# Designing a minibinder for a Sorangium hemerythrin-like protein

The target is a hemerythrin-like domain-containing protein from Sorangium.

Target sequence: MKATQLLKGQHREAERLFDLALSTTGDVRGATDELTKHLLAHMLAEQVVLFPELLAIEPDLIGGACEEHTVTRFEIRRVVGTAPEDPSFKARLATLRELVTRHAEEEERDLLPRIEAELTEDTNERLGRQMLELFEALVAHSRRHHASSHAPLRTARAA

Starting binder: SEEKEELEEKAEELKKKLFDLFPKMIDLYDENFDFAKLFGKAGSSSDDGDDDPEEKRKYQKKLEEFEEEYQELQKELFEIQLKLNR

Here is the predicted structure of the unmutated complex.
């Protein structure tokens, strides 16, 4: 799978996860957690694998993308630092969605065509495999760390 | 060259450090969510009356320090990669 195909797919999955987090009335924490892990792993895989390879070719696009990642991480922190019952939670989540959507559209419009034009198909596919492997390792790494928690799950609904 | 090999080794070390930061970031964000749940509902079922301002300030400082480390590692990786690309 090419890196450009992987990134488009991860952008579509982020849209799905935003829809879930904004619409769920049950496990808001779980939906938000899946969304934030996806976004953070996606951005880190880009930063570690893709962006270093493109830095000499498109320094301004990469610089801009990194600034947008920084703003996005900041908004993620605001969302996860807000109780789901807080009136500002949905506003912060909607703001995060706008940031992510705009960033994804810019990448798909400006960066991905440069990858297709400037890198060989073999290089694009190698980067795609490396990014996917890193993304999955990041998600698995965080899940093992989280799953070792001894905190009991509150399954009873309390009024 | 030997200099290029040293830069490549440094780049891989920085990538490893960034990878190792990821579970710490997830843990900090999980802690933030738990703090917001427990303390953001001030006066709900808490006995404290108000949130502990010192504990909240310490947590925010941990988040800021984490982001600074993340940014510094990223900056170093890019600086090394630019040298490698020459």
């Amino acid at each position: 799978m090419k890196a450009t195909q992987l990134l488009k797919g991860q952008h579509r999955e982020a849209e799905r996860l935003f829809d879930l987090a904004l619409s769920t009335t049950g496990d808001v924490r779980g939906a938000t957690d899946e969304l934030t892990k996806h976004l953070l792993a996606h951005m880190l895989a880009e930063q570690v694998v893709l962006f270093p390879e493109l830095l000499a070719i498109e320094p301004d696009l990469i610089g801009g993308a990194c600034e947008e990642h920084t703003v996005t991480r900041f908004e993620i922190r605001r969302v996860v630092g807000t109780a789901p019952e807080d009136p500002s939670f949905k506003a912060r989540l909607a703001t995060l969605r706008e940031l992510v959507t705009r960033h994804a559209e810019e990448e798909e419009r400006d960066l991905l065509p440069r990858i297709e034009a400037e890198l060989t198909e073999d290089t694009n596919e190698r980067l795609g495999r490396q990014m996917l492997e890193l993304f999955e390792a990041l998600v698995a790494h965080s899940r093992r760390h989280h799953a070792s928690s001894h905190a009991p799950l509150r399954t009873a609904r309390a009024a | 060259s030997e200099e290029k090999e040293e830069l490549e080794e440094k780049a891989e070390e920085l990538k490893k450090k960034l990878f190792d930061l990821f579970p710490k970031m997830i843990d900090l964000y999980d802690e933030n969510f738990d703090f917001a749940k427990l303390f953001g509902k001030a006066g709900s079922s808490s006995d404290d009356g108000d949130d502990d301002p010192e504990e909240k300030r310490k947590y925010q400082k941990k988040l800021e320090e984490f982001e600074e480390e993340y940014q510094e590692l990223q900056k170093e990786l890019f600086e090394i990669q630019l040298k490698l690309n020459r």

All structures and outcomes here are computed predictions, plausible but never checked by measurement.

## Contacts along the two binder helices

Q: Should the combination D34A, Q74M and L77I be avoided?

A: Not necessarily; it is predicted to be neutral, and the starting design remains the current lead. On binder helix 2, Met74 rests against target Gln47 as Gln74 does, while Ile77 only grazes target Pro52, which Leu77 contacts more fully. Position 34 on helix 1 makes no lasting contact either way.

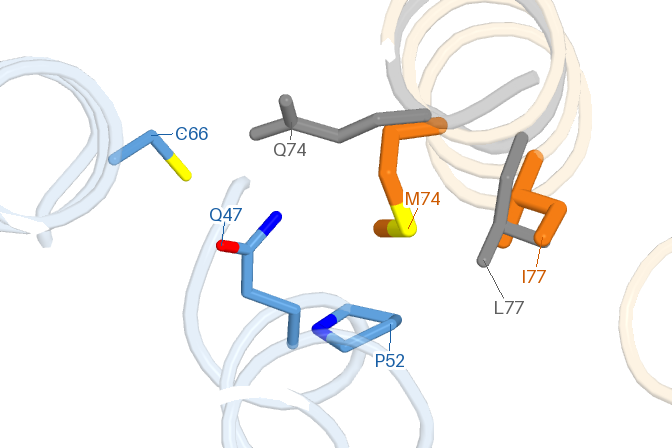
Q74M and L77I near target Gln47 and Pro52, with old side chains gray, new ones orange and target residues blue. Only one of the repeated predictions is pictured each time, with dashes for its possible hydrogen bonds; a bond that most other predictions lack is treated as absent in the text.

Q: Is the candidate with F22M, D27F and D30S a stronger or weaker binder than the current lead?

A: Neither; it is modelled as about on par and is set aside. On helix 1, Met22 keeps Phe22's contacts with target Leu40, Leu44 and Leu138, but not Ala41. Phe27 leans on target His145, which Asp27 hardly reaches. Ser30 removes a negative charge near target Asp33 but gives up a hydrogen bond to target His146. The binder repositions, and gains and losses may cancel.

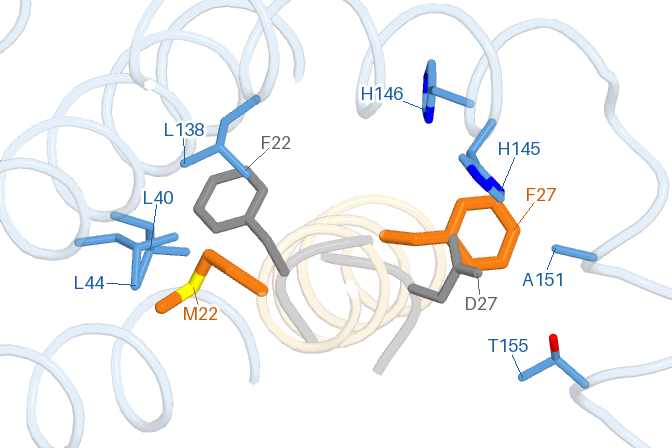
F22M and D27F with target Leu40, Leu44, Leu138 and His145.

Q: In which direction does I26S shift affinity for the target?

A: Downward; predicted affinity drops, so Ile26 stays. This helix 1 residue lies against target Lys37 and Ser142, whereas serine holds no lasting contact. A small polar side chain probably cannot cover the same surface, including the hydrocarbon stem of the lysine.

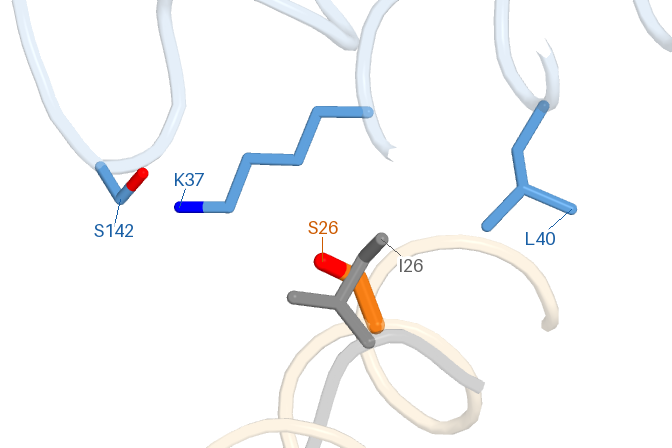
I26S beside target Lys37, Leu40 and Ser142.

## The patch around target Pro52 and Leu55

Q: Should Q81L be avoided?

A: Not necessarily; predicted binding hardly changes, and the current lead stands. Leu81 on helix 2 keeps Gln81's contact with target Pro52 and adds target Leu55, a good hydrophobic match. Losses elsewhere, including binder Phe78's contact with target Phe51, may offset that gain.

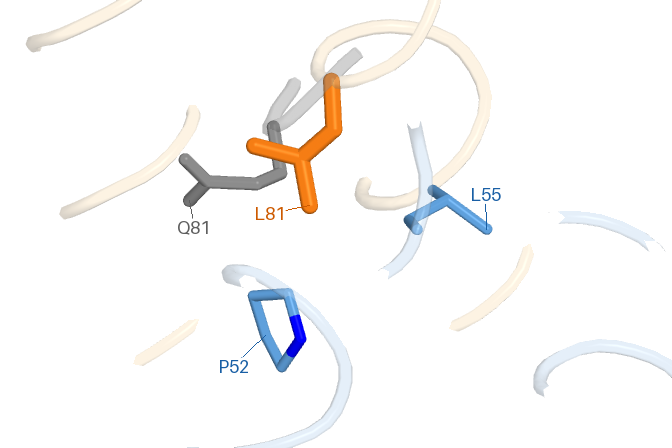
Q81L next to target Pro52 and Leu55.

Q: Does the candidate with P23F, Q81E and L82V bind more strongly or more weakly than the current lead?

A: Neither; it is expected to bind about as well and is not adopted. Phe23 on helix 1 adds target Leu138 to Pro23's contact with target His141. Glu81 still meets target Pro52, but the shorter Val82 loses Leu82's hold on target Leu55. One hydrophobic contact may simply be traded for another.

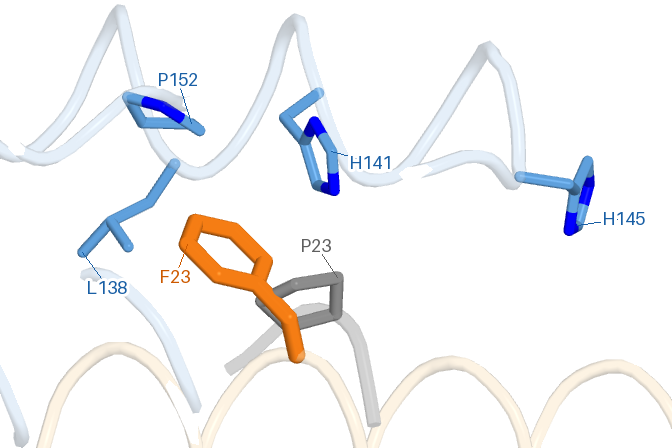
P23F near target Leu138 and His141.

Q: Which way does F78P move affinity?

A: Downward; predicted affinity falls sharply, so Phe78 is kept. Its ring nestles among target Phe51, Pro52, Leu55, Ile62 and Cys66, and with proline the model finds no reliable binding arrangement. Proline both removes the ring from this hydrophobic pocket and tends to break helices, so either effect could be responsible.

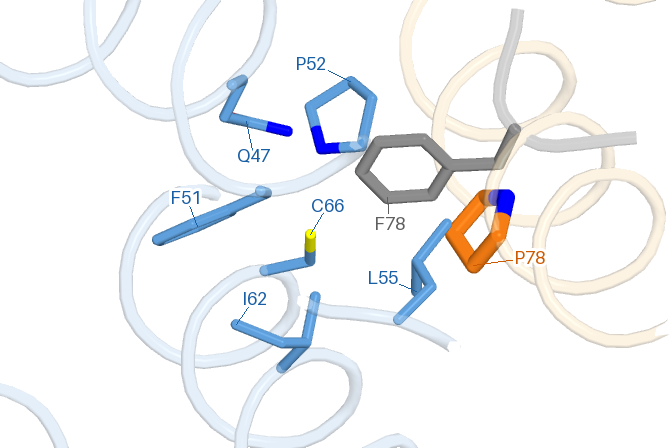
F78P amid target Phe51, Pro52, Leu55, Ile62 and Cys66.

## Facing target Arg73 and Arg77

Q: Should the combination D34L, L63E and E67L be avoided?

A: Yes; predicted binding drops steeply, and the current lead stands. On helix 2, Glu63 turns Leu63's contact with target Arg77 into a salt bridge, but Leu67 loses Glu67's salt bridge to target Arg73. Position 34 stays clear of the target. The binder moves, and its Gln71 loses a hydrogen bond to target Thr70. No single substitution can yet be blamed.

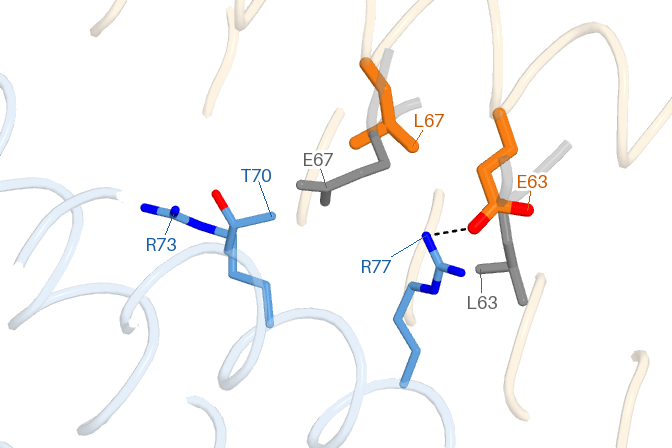
E67L and L63E opposite target Thr70, Arg73 and Arg77.

Q: Is the E67W candidate a stronger or weaker binder than the current lead?

A: Much weaker, by prediction, so Glu67 stays. Tryptophan lies against target Gln47 and Arg73 but cannot pair with the arginine's charge. The binder settles differently, with its Phe22 losing target Leu138. This lone substitution suggests that bulk is a poor replacement for the salt bridge.

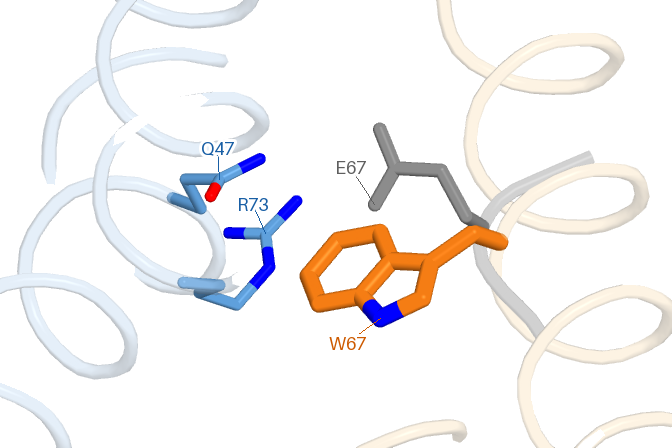
E67W with target Gln47 and Arg73, the old binder overlaid on the new pose.

Q: In which direction do F19L, F33Q and E67V together shift affinity?

A: Downward; a large drop is predicted, and the candidate is discarded. No dependable complex emerges, so only the old contacts offer clues. On helix 1, Phe19 covers target Leu134, Ala137 and Leu138, and Phe33 meets target Arg29 and Val80. Both rings disappear along with Glu67's charge, leaving their separate costs unknown.

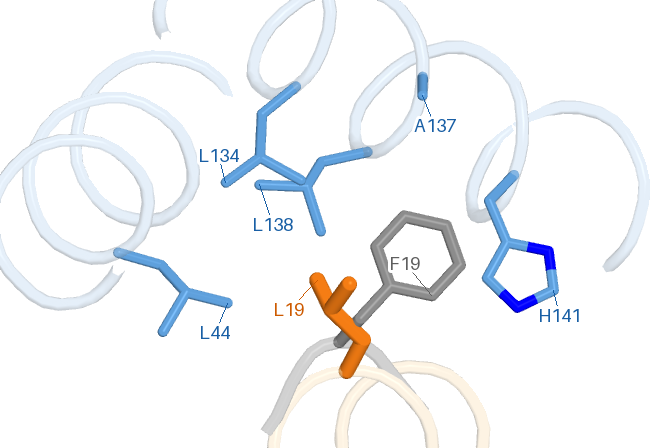
F19L near target Leu134, Ala137 and Leu138, with the candidate overlaid on the earlier design's pose.

## The surface around target Leu40 and Leu138

Q: Should the combination F22M, D27F and K37I be avoided?

A: Not necessarily; the predicted effect is neutral, and the current lead is unchanged. Met22 again trades away target Ala41, this time also reaching target Arg73. The binder shifts, and its Phe27 spreads over target Thr36, Lys37, Leu40 and His146, while position 37 stays out of contact. Binder Tyr29 loses target Leu40 and binder Ile26 loses target Ser142, perhaps cancelling the gains.

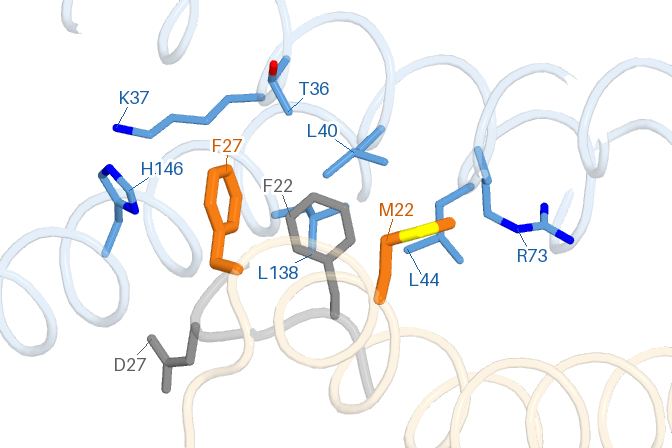
F22M and D27F among target Thr36, Lys37, Leu40, Leu44, Leu138 and His146.

Q: With F22M alone, is the candidate a stronger or weaker binder than the current lead?

A: Stronger, according to the model, and it becomes the current lead. Met22 retains target Leu40, Leu44 and Leu138 while releasing Ala41. Binder Pro23 now reaches target Leu138 and binder Ile26 reaches target Leu40, although binder Tyr70 loses its hydrogen bond to target Gln47. Flexible methionine may let its neighbors fit better than a rigid ring does. The accompanying substitutions apparently masked this benefit earlier.

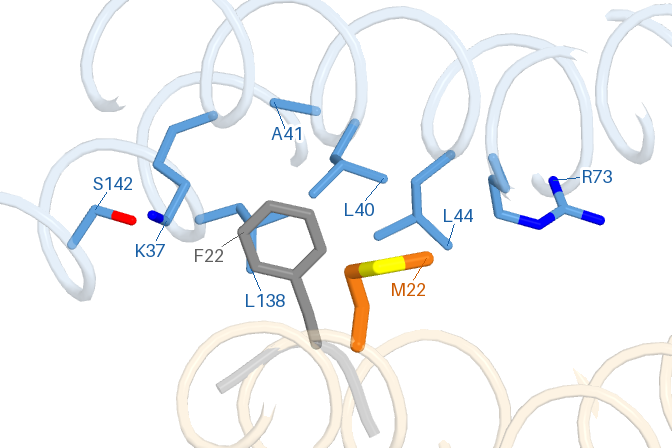
F22M beside target Leu40, Ala41, Leu44 and Leu138.

## Around target Asp33, Arg77 and Val80

Q: Which way do Y29W, L63R and E67Q together move affinity?

A: Downward; predicted affinity plunges, and the F22M design remains the current lead. The model cannot place this candidate with confidence. Tryptophan may crowd the site where binder Tyr29 meets target Leu40, Ile76, Arg77 and Val80. Arg63 could repel target Arg77, and Gln67 lacks the charge to pair with target Arg73. Any of these could contribute.

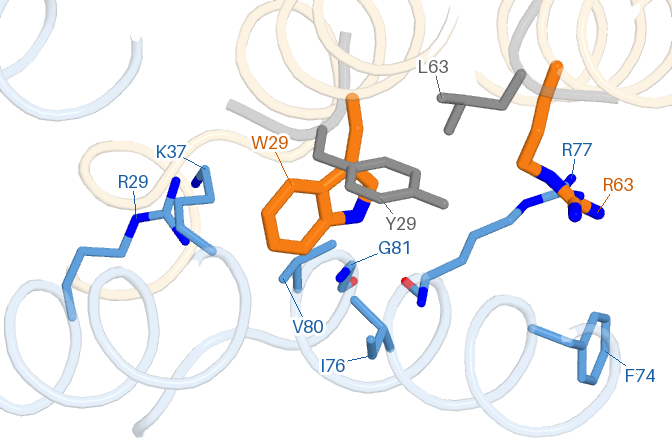
Y29W and L63R near target Ile76, Arg77 and Val80, with the candidate overlaid on the earlier design's pose.

Q: Should the combination P23A, D30S and A36V be avoided?

A: No; it boosts predicted binding, and all three substitutions join F22M in the current lead. Ala23 keeps target His141 but loses Leu138, and Val36 gives up Ala36's contact with target Gly81. Ser30 forfeits the salt bridges Asp30 makes with target Arg29 and Lys37 in the F22M design, but removes the like charge beside target Asp33, which binder Phe33 now contacts. Less repulsion, or a steadier helix without proline, might explain the gain, though no substitution is isolated.

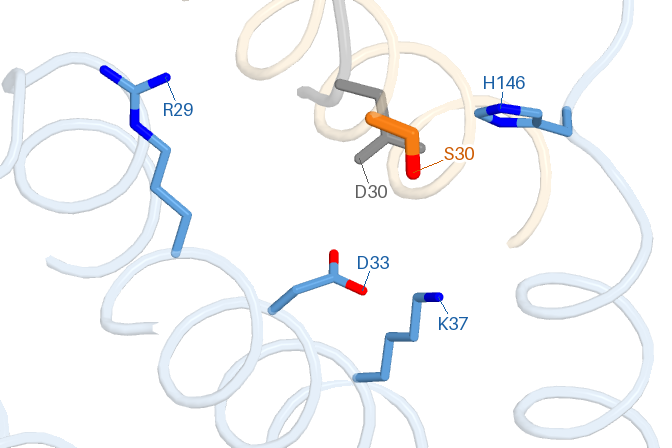
D30S near target Arg29, Asp33, Lys37 and His146.

Q: Does the Q60H candidate bind more strongly or more weakly than the current lead?

A: Neither; the two are predicted to be about level, so Gln60 stays. His60 on helix 2 rests against target Arg77, which glutamine only brushes. The extra contact seems to add little.

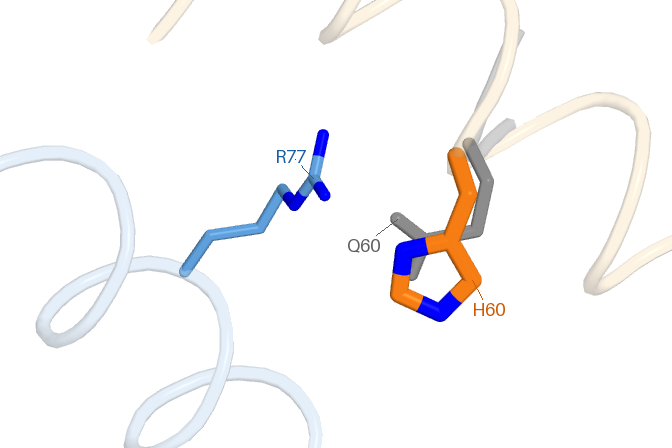
Q60H beside target Arg77.

Q: In which direction does Y29L shift affinity?

A: In neither; computed affinity is essentially unchanged, and Tyr29 is retained. Leucine keeps target Arg77 and Val80 but loses Leu40 and Ile76. Binder Glu67 gains a salt bridge to target Arg77, which may compensate.

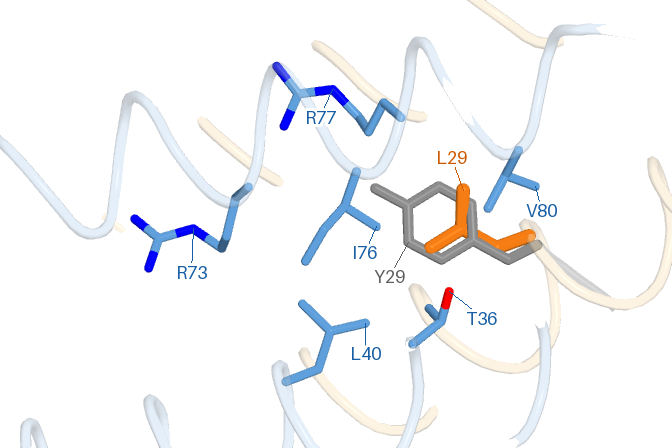
Y29L with target Leu40, Ile76, Arg77 and Val80.

## What this target wants from a binder

The best design carries F22M, P23A, D30S and A36V. It is predicted to bind far better than the start, with a confidently modelled interface.

Final binder: SEEKEELEEKAEELKKKLFDLMAKMIDLYSENFDFVKLFGKAGSSSDDGDDDPEEKRKYQKKLEEFEEEYQELQKELFEIQLKLNR

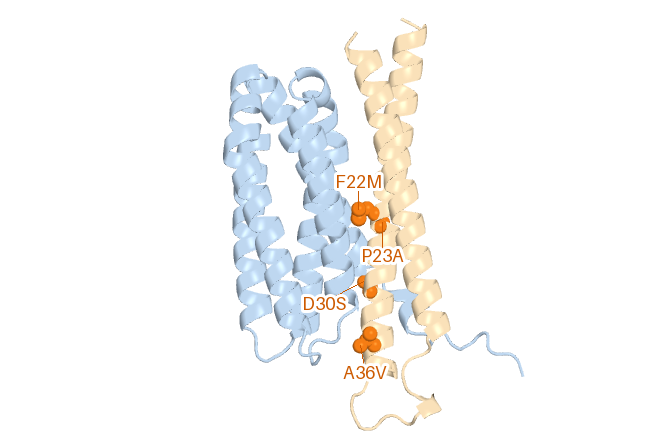
The final complex, with the target pale blue, the binder pale orange and side chains that differ from the start as orange spheres.

The predictions favor hydrophobic anchors on both binder helices. On helix 1, these are a flexible Met22 against target Leu40, Leu44 and Leu138, and Ile26 beside target Lys37 and Leu40. Phe19 and Phe33 also sit in the interface, though neither is tested alone. On helix 2, Phe78 fills the pocket around target Phe51 and Ile62.

They also favor a negative charge at binder position 67, facing target Arg73: every candidate lacking Glu67 fares far worse, even with another salt bridge nearby. Ala23, Ser30 and Val36 are supported only as a set.

Binder positions 29, 60 and 81 tolerate leucine, histidine and leucine respectively, and added contacts alone do not ensure better predicted binding. The changes to avoid are serine at binder position 26, proline at 78 and loss of the charge at 67.